The target is a bacterial DUF1330 domain-containing protein. Its site is mostly helical, with two stretches of the sequence supplying the helix residues and two arginines joining from strands.

Target sequence: MAKAYIIGQVTVHNPEGYTKYSQHVPATLAQYGGKYLVRGGDCTQLEGTAQGNRRVVIEFASREAAQTWYNSPEYQAILPHRKANSEGHIALVDGFEG

The binder is an antibody Fv, with its heavy chain (HC) and light chain (LC) each numbered sequentially.

Starting design: VH: QVQLVQSGAEVKKPGASVKVSCKASGYTFTGFPIHWVRQAPGQGLEWMGYIDPFEGITSYHQNFKDRVTMTRDTSISTAYMELSRLRSDDTAVYYCARTAVMTKGGYGMGIWGQGTTVTVSS VL: DIVMSQSPSSLSASVGDRVTITCKSSQSLSVSGSELYLLAWYQQKPGKSPKLLIYWASRRASGVPDRFSGSGSGTDFTLTISSLQPEDFATYYCQQDLDDDTFGQGTKLEIK

Folding the sequences together gives this model.
């Protein structure tokens, strides 16, 4: 079964307000088996136009696990803080089984 | 096991500052915010603010915003709360606290330091 | 600020009694109209740190006895102790986690 990844490309407009979201994300991931691989690390843009100033990559054991987390009451409770204090793109991507 | 251990009691004069430490162990320090809550003698709990130790970003309650500074040193897994221009009514026990992740889902502030008594007197 | 008001400020009760403590918030603690309410209850004994009892209005924290239960919705919440034990005499606080983490003023439960 292929792993799946949440890939976030986000611009944070209000860092203080954003922390009302980000402070709880690790707890929701721990509950649903998500693992940060990238969490706002320094980013060097090698080509093209940047798509947000904050990058996240979260690994899940399966697409279903990631969907369950995203739709969970625990995650949905904090999601409004992200949407109010940032903009950008969140995608769920299947892992490569090569 | 997850623990928060605070610095010892302080006695200060009005106008001085106090800096309380909260050393974390048993978990990845940068993974969870540290909240600061105080309690004056005979009074209730008063939330002061928190720090996200991953990026050092803070959020302060309005009553403390102009006098409180929350910092951390990730190399020693320690959070700090500094309160300046102390008044006698700042006499209180100061707690640090962290969320606990619950086995049946969800979270709440389930991990607390032992408290630090700060006495402000002339 | 979301203001949290508890009632009563204090009460006296006997071992074995059923007691209720209420908490009202100045605005709904639900997330986007969901039935999830970001309300917690804490117990504190003199000289000790607070202990989390209930989170998200109705869920018991690990190790909390079944006699403690939480209920409520919107702005009105209740902590119930179904049969008081000697170790339950303490001060109880509600707390919201929707926007910052403000506490109610506390309810002191004393032995009669």
């Amino acid at each position: 079964m292929a792993k799946a990844y949440i890939i976030g490309q986000v611009t944070v407009h209000n860092p203080e307000g954003y922390t009302k979201y980000s402070q709880h994300v690790p707890a929701t991931l721990a509950q649903y088996g998500g693992k940060y691989l990238v969490r706002g690390g320094d980013c060097t843009q090698l080509e093209g136009t940047a798509q947000g100033n904050r990058r996240v990559v979260i690994e899940f054991a399966s697409r279903e696990a990631a969907q369950t987390w995203y739709n969970s009451p625990e995650y949905q409770a904090i999601l409004p803080h992200r949407k109010a204090n940032s903009e950008g793109h969140i995608a769920l991507v299947d892992g490569f089984e090569g | 096991q997850v623990q928060l251990v605070q610095s010892g009691a302080e006695v200060k004069k009005p106008g001085a500052s106090v800096k309380v430490s909260c050393k974390a162990s048993g978990y990845t320090f940068t993974g969870f915010p540290i909240h600061w809550v105080r309690q004056a003698p005979g009074q209730g709990l008063e939330w002061m603010g928190y720090i996200d130790p991953f990026e050092g970003i803070t959020s302060y309650h309005q009553n403390f915003k102009d006098r409180v500074t929350m910092t951390r040193d990730t190399s020693i897994s320690t959070a700090y709360m500094e309160l300046s221009r102390l008044r006698s009514d700042d006499t209180a026990v100061y707690y640090c606290a962290r969320t606990a992740v619950m086995t049946k889902g969800g979270y709440g502030m389930g991990i607390w330091g032992q408290g630090t008594t700060v006495t402000v007197s002339s | 600020d979301i203001v949290m008001s508890q009632s009563p400020s204090s009460l006296s009760a006997s071992v074995g009694d059923r007691v209720t403590i209420t908490c009202k918030s100045s605005q709904s603690l639900s997330v986007s109209g969901s039935e999830l309410y970001l309300l917690a209850w804490y117990q504190q004994k003199p000289g000790k740190s607070p202990k989390l009892l209930i989170y998200w209005a109705s869920r018991r924290a690990s190790g909390v006895p079944d006699r403690f239960s939480g209920s409520g919705s919107g702005t009105d919440f209740t902590l119930t102790i179904s049969s008081l034990q000697p170790e339950d005499f303490a001060t109880y606080y509600c707390q919201q986690d929707l926007d910052d983490d403000t506490f109610g003023q506390g309810t002191k439960l004393e032995i009669k």

All structures and binding outcomes here are computed predictions, not measurements. Each step makes one or two swaps in the reference, the best design so far.

Does HC P33F make the starting design a better or a worse binder? A far better one, by prediction. In CDR-H1, Pro33 rests against target Gln23 alone, whereas Phe33 spans Thr19, Ser22 and Gln23. The broad ring probably covers this helix face more fully, outweighing the loss of HC Val101's contact with target Ala27. This variant becomes the reference.

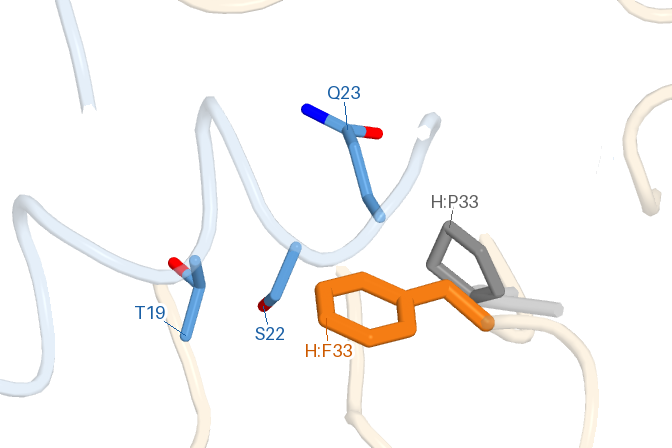
HC P33F beside target Thr19, Ser22 and Gln23, with the old side chain gray, the new one orange and target residues blue. In every panel, a dashed line is a polar contact in that particular model; only those that persist from model to model count as bonds in the text.

If the HC G105Y variant were made, would it lose grip on the target? Yes, its predicted grip loosens sharply. Gly105 in CDR-H3 only grazes target Gln31 and Glu74, and tyrosine finds no lasting partner. Elsewhere, HC Gly31 gains a backbone hydrogen bond to target Arg39, and HC Phe54 meets target Gly40 and Gly41, suggesting that the added bulk shifts the pose. Glycine stays.

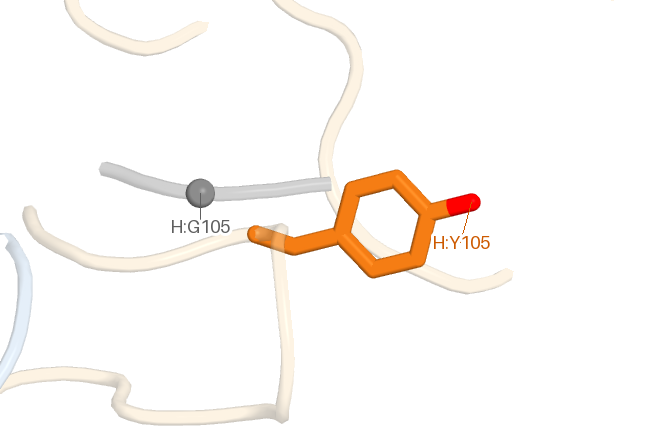
HC G105Y, with the old binder laid onto the new pose.

Would LC V31T hurt how this binder sticks? No, likely no real effect in the model. Val31 in CDR-L1 lies against target Ala77. Threonine, similar in shape but carrying a hydroxyl, keeps that contact, hydrogen-bonds to the Ala77 backbone and reaches Pro80. HC Phe33 loses target Ser22, which may cancel the gain. The reference is unchanged.

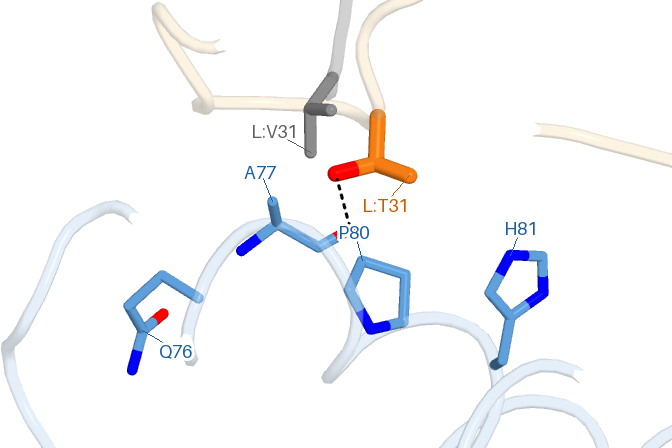
LC V31T with target Gln76, Ala77, Pro80 and His81.

Would LC L38F help or hurt the interaction? Neither, really, as computed. Leu38 in CDR-L1 has no consistent contact, while the larger phenylalanine reaches the nonpolar target residues Ala77 and Ile78. Other changes may balance out: HC Gly31 bonds to target Arg39 and LC Leu36 meets target Glu74, but HC Phe33 and Tyr107 leave target Ser22 and Ala27, respectively. The swap is not adopted at this step.

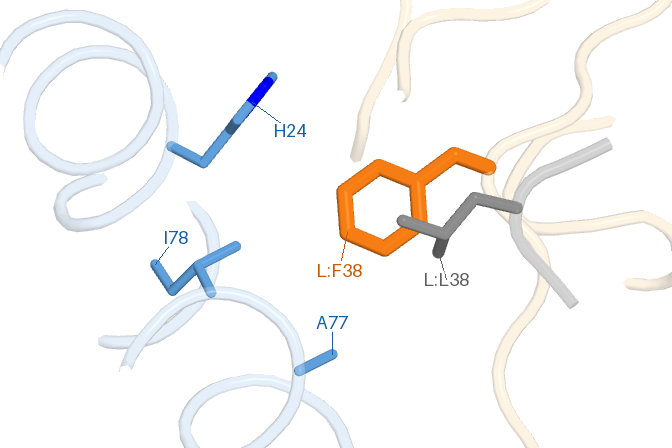
LC L38F with target His24, Ala77 and Ile78.

Would the HC G31E variant bind better or worse than the reference? Better, according to the prediction. Gly31 in CDR-H1 only brushes target Pro26 and Arg39. Glu31 settles against Pro26 and hydrogen-bonds to Arg39 through its own backbone, while HC Val101 regains target Ala27. No salt bridge appears, so the benefit may owe more to packing than to charge. The swap joins P33F in the reference.

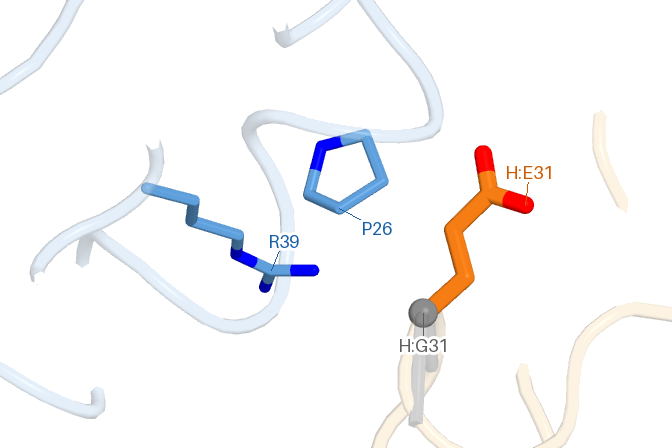
HC G31E with target Pro26 and Arg39.

Does LC S32E make a better or a worse binder? Neither; predicted binding stays comparable. Ser32 in CDR-L1 scarcely reaches target Pro80, and glutamate makes no stable contact. The position probably lies at the rim, where a charge can remain in water. Serine is retained.

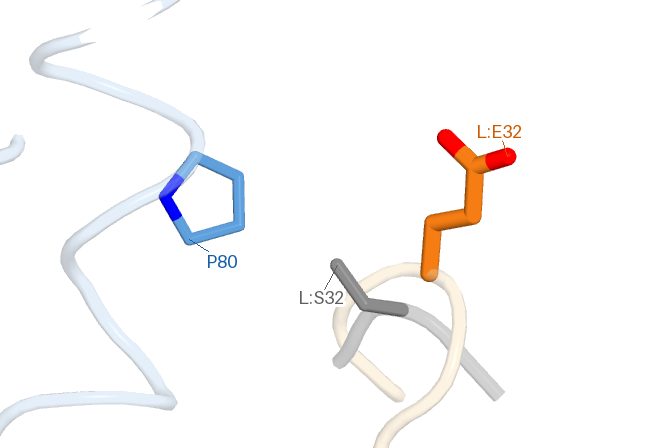
LC S32E near target Pro80.

With HC E31D and HC I57Y together, would the binder lose grip? Yes, its modelled grip is far looser. Beforehand, Glu31 engages target Pro26 and Arg39, and Ile57 in CDR-H2 leans on target Thr19. The variant cannot be placed reliably, so its contacts offer no explanation. Either the shorter acid or the bulkier ring could be responsible, and both are dropped.

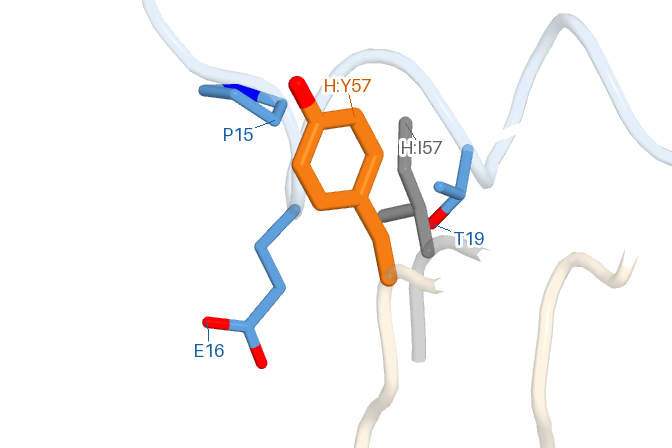
HC I57Y with target Pro15, Glu16 and Thr19.

Would HC G106S hurt how the binder sticks? Yes, it is predicted to hurt. The backbone of Gly106 in CDR-H3 hydrogen-bonds to target Gln31, whereas serine holds no regular contact. LC Val31, Leu36 and Leu98 pick up target Pro80, Glu74 and His81, respectively, without making up the difference. In its present form the loop may need glycine's flexibility. The reference stands.

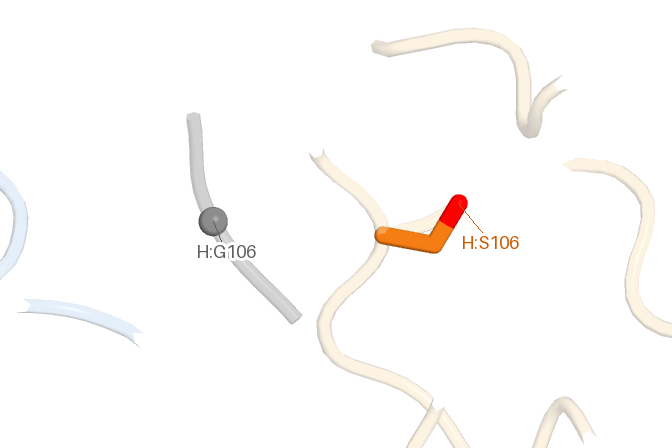
HC G106S, with the old binder superimposed on the new pose.

Would HC G105V help or hurt the interaction? Hurt, and badly, in the prediction. Valine gives up glycine's faint contact with target Gln31 and Glu74 and finds no replacement. HC Gly106 loses its bond to target Gln31 and HC Val101 leaves target Ala30, although LC Val31 gains target Pro80. Since tyrosine also fares poorly, this part of CDR-H3 probably needs glycine's small size or backbone freedom. The swap is discarded.

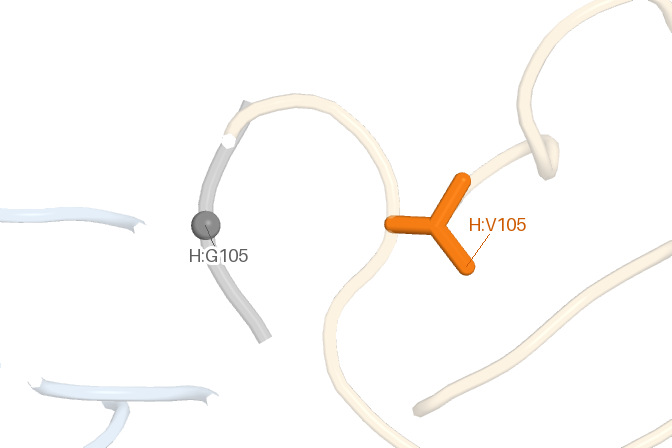
HC G105V, with the old binder overlaid on the new pose.

Would the HC G106N variant bind better or worse than the reference? Worse, as modelled. Like serine, asparagine forfeits the backbone bond to target Gln31 and has no steady partner. HC Tyr107 trades target His24 for Glu74 and a hydrogen bond to Gln31, HC Val101 loses target Ala30, and LC Val31 gains target Pro80. A side chain here seems to rearrange CDR-H3, and the reference keeps glycine.

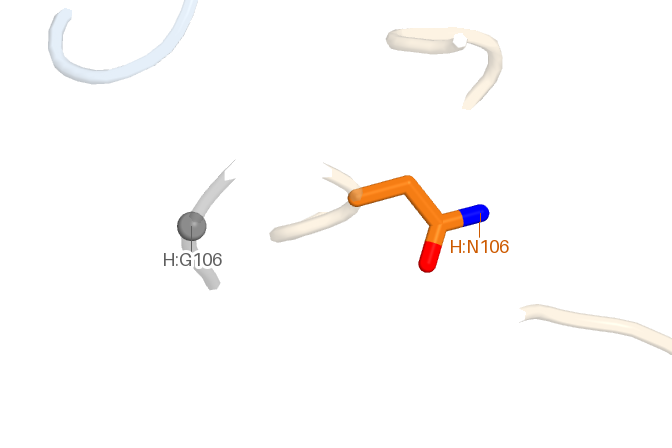
HC G106N, with the old binder laid onto the new pose.

Does HC F33S give a better or a worse binder? A far worse one is predicted. Of the three target residues under the ring, serine keeps only Gln23. HC Phe32 and Val101 lose target Pro26 and Ala30, and the salt bridge from LC Arg59 to target Glu74 breaks. New hydrogen bonds from HC Tyr50 to target Lys20 and Gln23, and a salt bridge from HC Lys65 to target Glu16, apparently cannot compensate. Phe33 stays.

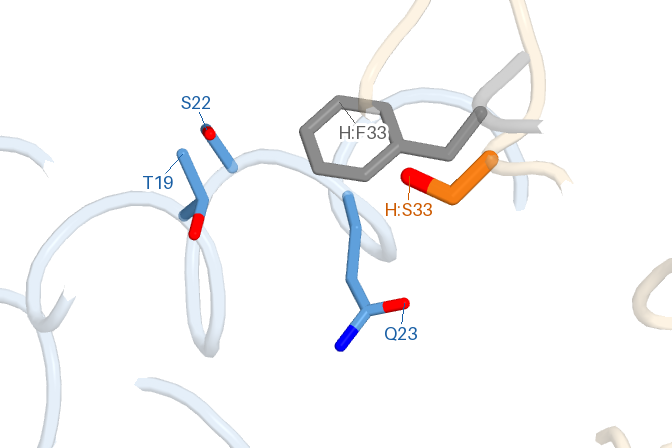
HC F33S with target Thr19, Ser22 and Gln23.

If HC T99V and HC G106S were combined, would the binder lose grip? No, its expected grip is about the same. Thr99 in CDR-H3 skims target His24, while valine has no persistent contact. Ser106 exchanges glycine's bond to target Gln31 for a glancing touch on Ala27. HC Val101 and Tyr107 both leave target Ala27, Val101 also leaves Ala30, and LC Leu36 gains target Glu74. Because G106S alone is worse, Val99 appears to offset it, though the contacts do not show how. Neither swap is kept.

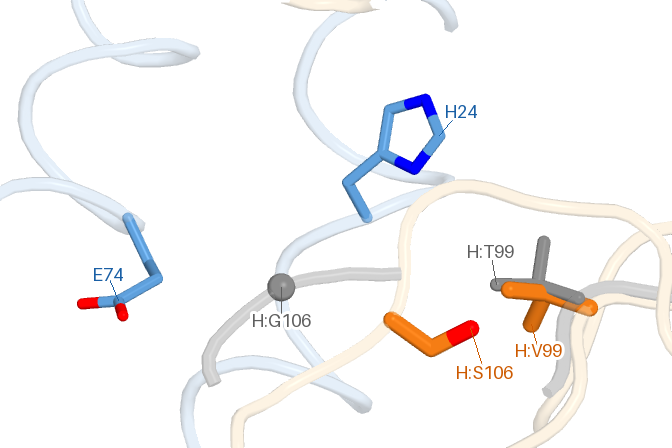
HC T99V and G106S with target His24 and Glu74.

Would LC V31T together with LC L38F hurt how the binder sticks? No, the pair is predicted to help. Where Val31 simply touches target Ala77, Thr31 hydrogen-bonds to its backbone and rests on Pro80. Phe38 covers Ala77 and Ile78, which leucine does not hold. LC Ser34 and Leu36 also close in on target Ala77, and Leu36 adds Glu74, while HC Val101 and Gly106 release target Ala30 and Gln31.

Each swap alone is neutral, so the two may cooperate to seat CDR-L1 on the helix. However, the single variants lack HC G31E, which could also matter. Both swaps enter the reference.

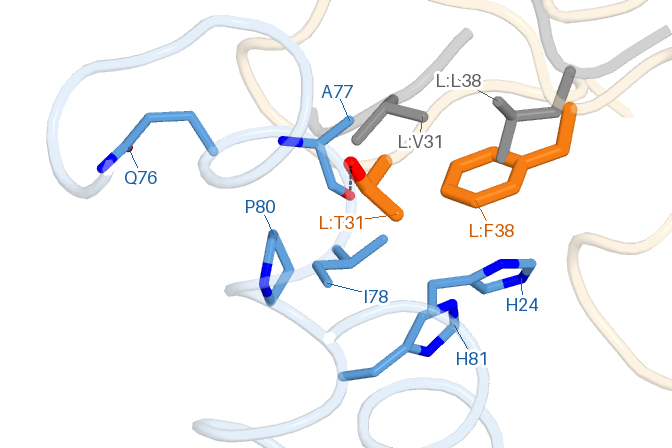
LC V31T and L38F with target His24, Gln76, Ala77, Ile78, Pro80 and His81.

Would HC K104F help or hurt the interaction? Neither, by prediction. Lys104 in CDR-H3 lies along target Ala30 and Gln31, whereas phenylalanine only grazes Gln31 and Glu74. The lysine's packing therefore seems dispensable, but the ring brings no advantage, and the reference is unchanged.

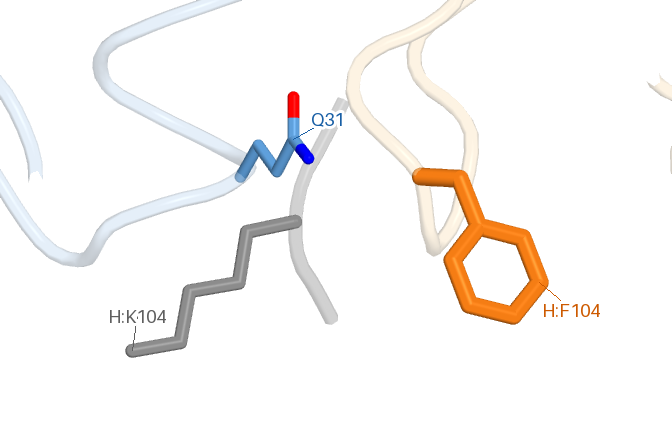
HC K104F near target Gln31, with the old binder laid onto the new pose.

Would the HC F33L variant bind better or worse than the reference? Far worse, as computed. Leucine keeps target Thr19 and Gln23 but misses Ser22. Target Thr19 also loses its hydrogen bond with HC Tyr50 and its packing with HC Ile57. Being hydrophobic seems insufficient here; the flat ring may both cover the helix and help position CDR-H2. Phenylalanine is retained.

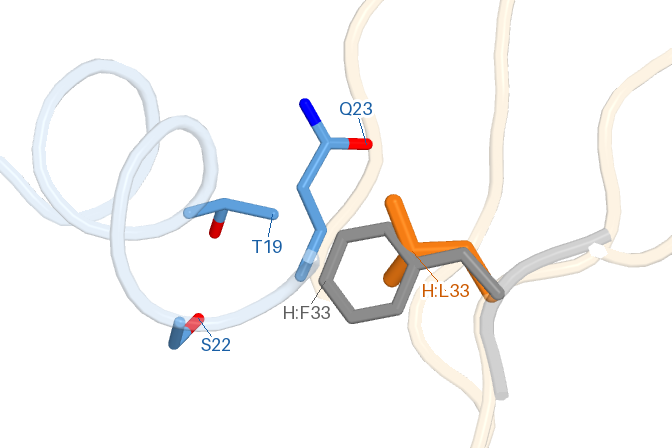
HC F33L with target Thr19, Ser22 and Gln23.

Do HC F33R and LC L98D together make a better or a worse binder? A far worse one, in the model. Arg33 touches and hydrogen-bonds to target Thr19 and Gln23 but lacks the ring's contact with Ser22. In CDR-L3, Asp98 hydrogen-bonds to target His81 in place of leucine's backbone bond. HC Tyr107 and LC Phe38 gain target His24, and LC Asp97 bonds to target Gln23. Meanwhile, HC Tyr50 stops packing against target Thr19 and Gln23, and HC Ile57 leaves target Pro15.

The extra polar bonds may not repay the lost packing and the cost of drawing charges out of water. The other swaps at HC 33 cast suspicion on arginine, but its effect cannot be separated from that of Asp98. Neither is carried forward.

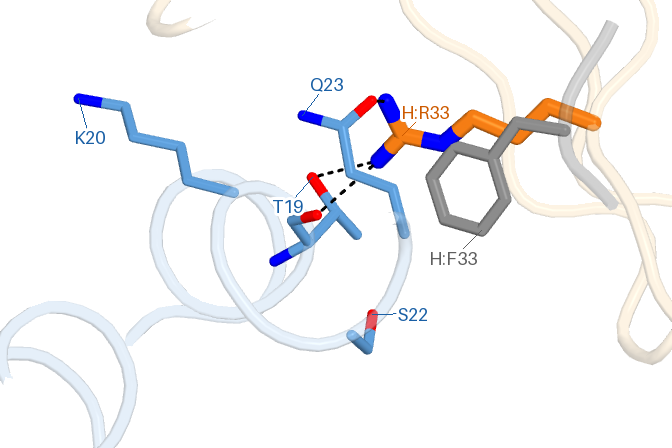
HC F33R with target Thr19, Lys20, Ser22 and Gln23.

The best design overall carries HC G31E and P33F with LC V31T and L38F. It is predicted to bind far better than the start, and its interface is modelled with confidence.

Final design: VH: QVQLVQSGAEVKKPGASVKVSCKASGYTFTEFFIHWVRQAPGQGLEWMGYIDPFEGITSYHQNFKDRVTMTRDTSISTAYMELSRLRSDDTAVYYCARTAVMTKGGYGMGIWGQGTTVTVSS VL: DIVMSQSPSSLSASVGDRVTITCKSSQSLSTSGSELYFLAWYQQKPGKSPKLLIYWASRRASGVPDRFSGSGSGTDFTLTISSLQPEDFATYYCQQDLDDDTFGQGTKLEIK

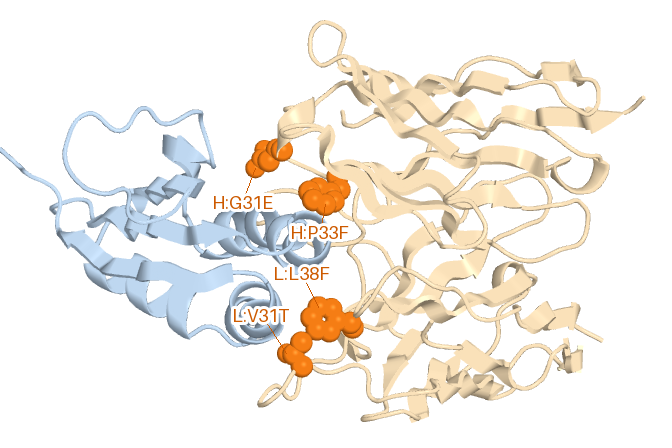
The final complex, with the target pale blue, the binder pale orange and side chains that differ from the start as orange spheres.

The predictions favor a binder that packs closely on both helical stretches of this target. The clearest preference is phenylalanine at HC 33, across target Thr19, Ser22 and Gln23, with HC Tyr50 and Ile57 alongside. Glutamate is preferred to glycine at HC 31, although its contacts are not among the firm ones in the final complex. Around target Ala77, Ile78 and Pro80, the favored pairing is a small hydroxyl side chain at LC 31 with an aromatic ring at LC 38. Salt bridges join HC Glu55, LC Arg59 and LC Asp99 to target Arg54, Glu74 and Lys20, respectively, though no swap tests them directly.

The predictions also favor glycine at HC 105 and, unless another swap compensates, at HC 106, while LC 32 and HC 104 tolerate the changes tried. They argue against bulk at those glycines, against a small or aliphatic replacement for HC Phe33, and against combining HC E31D with I57Y or HC F33R with LC L98D. Added hydrogen bonds are no assurance of better predicted binding when packing around target Thr19 and Gln23 is lost.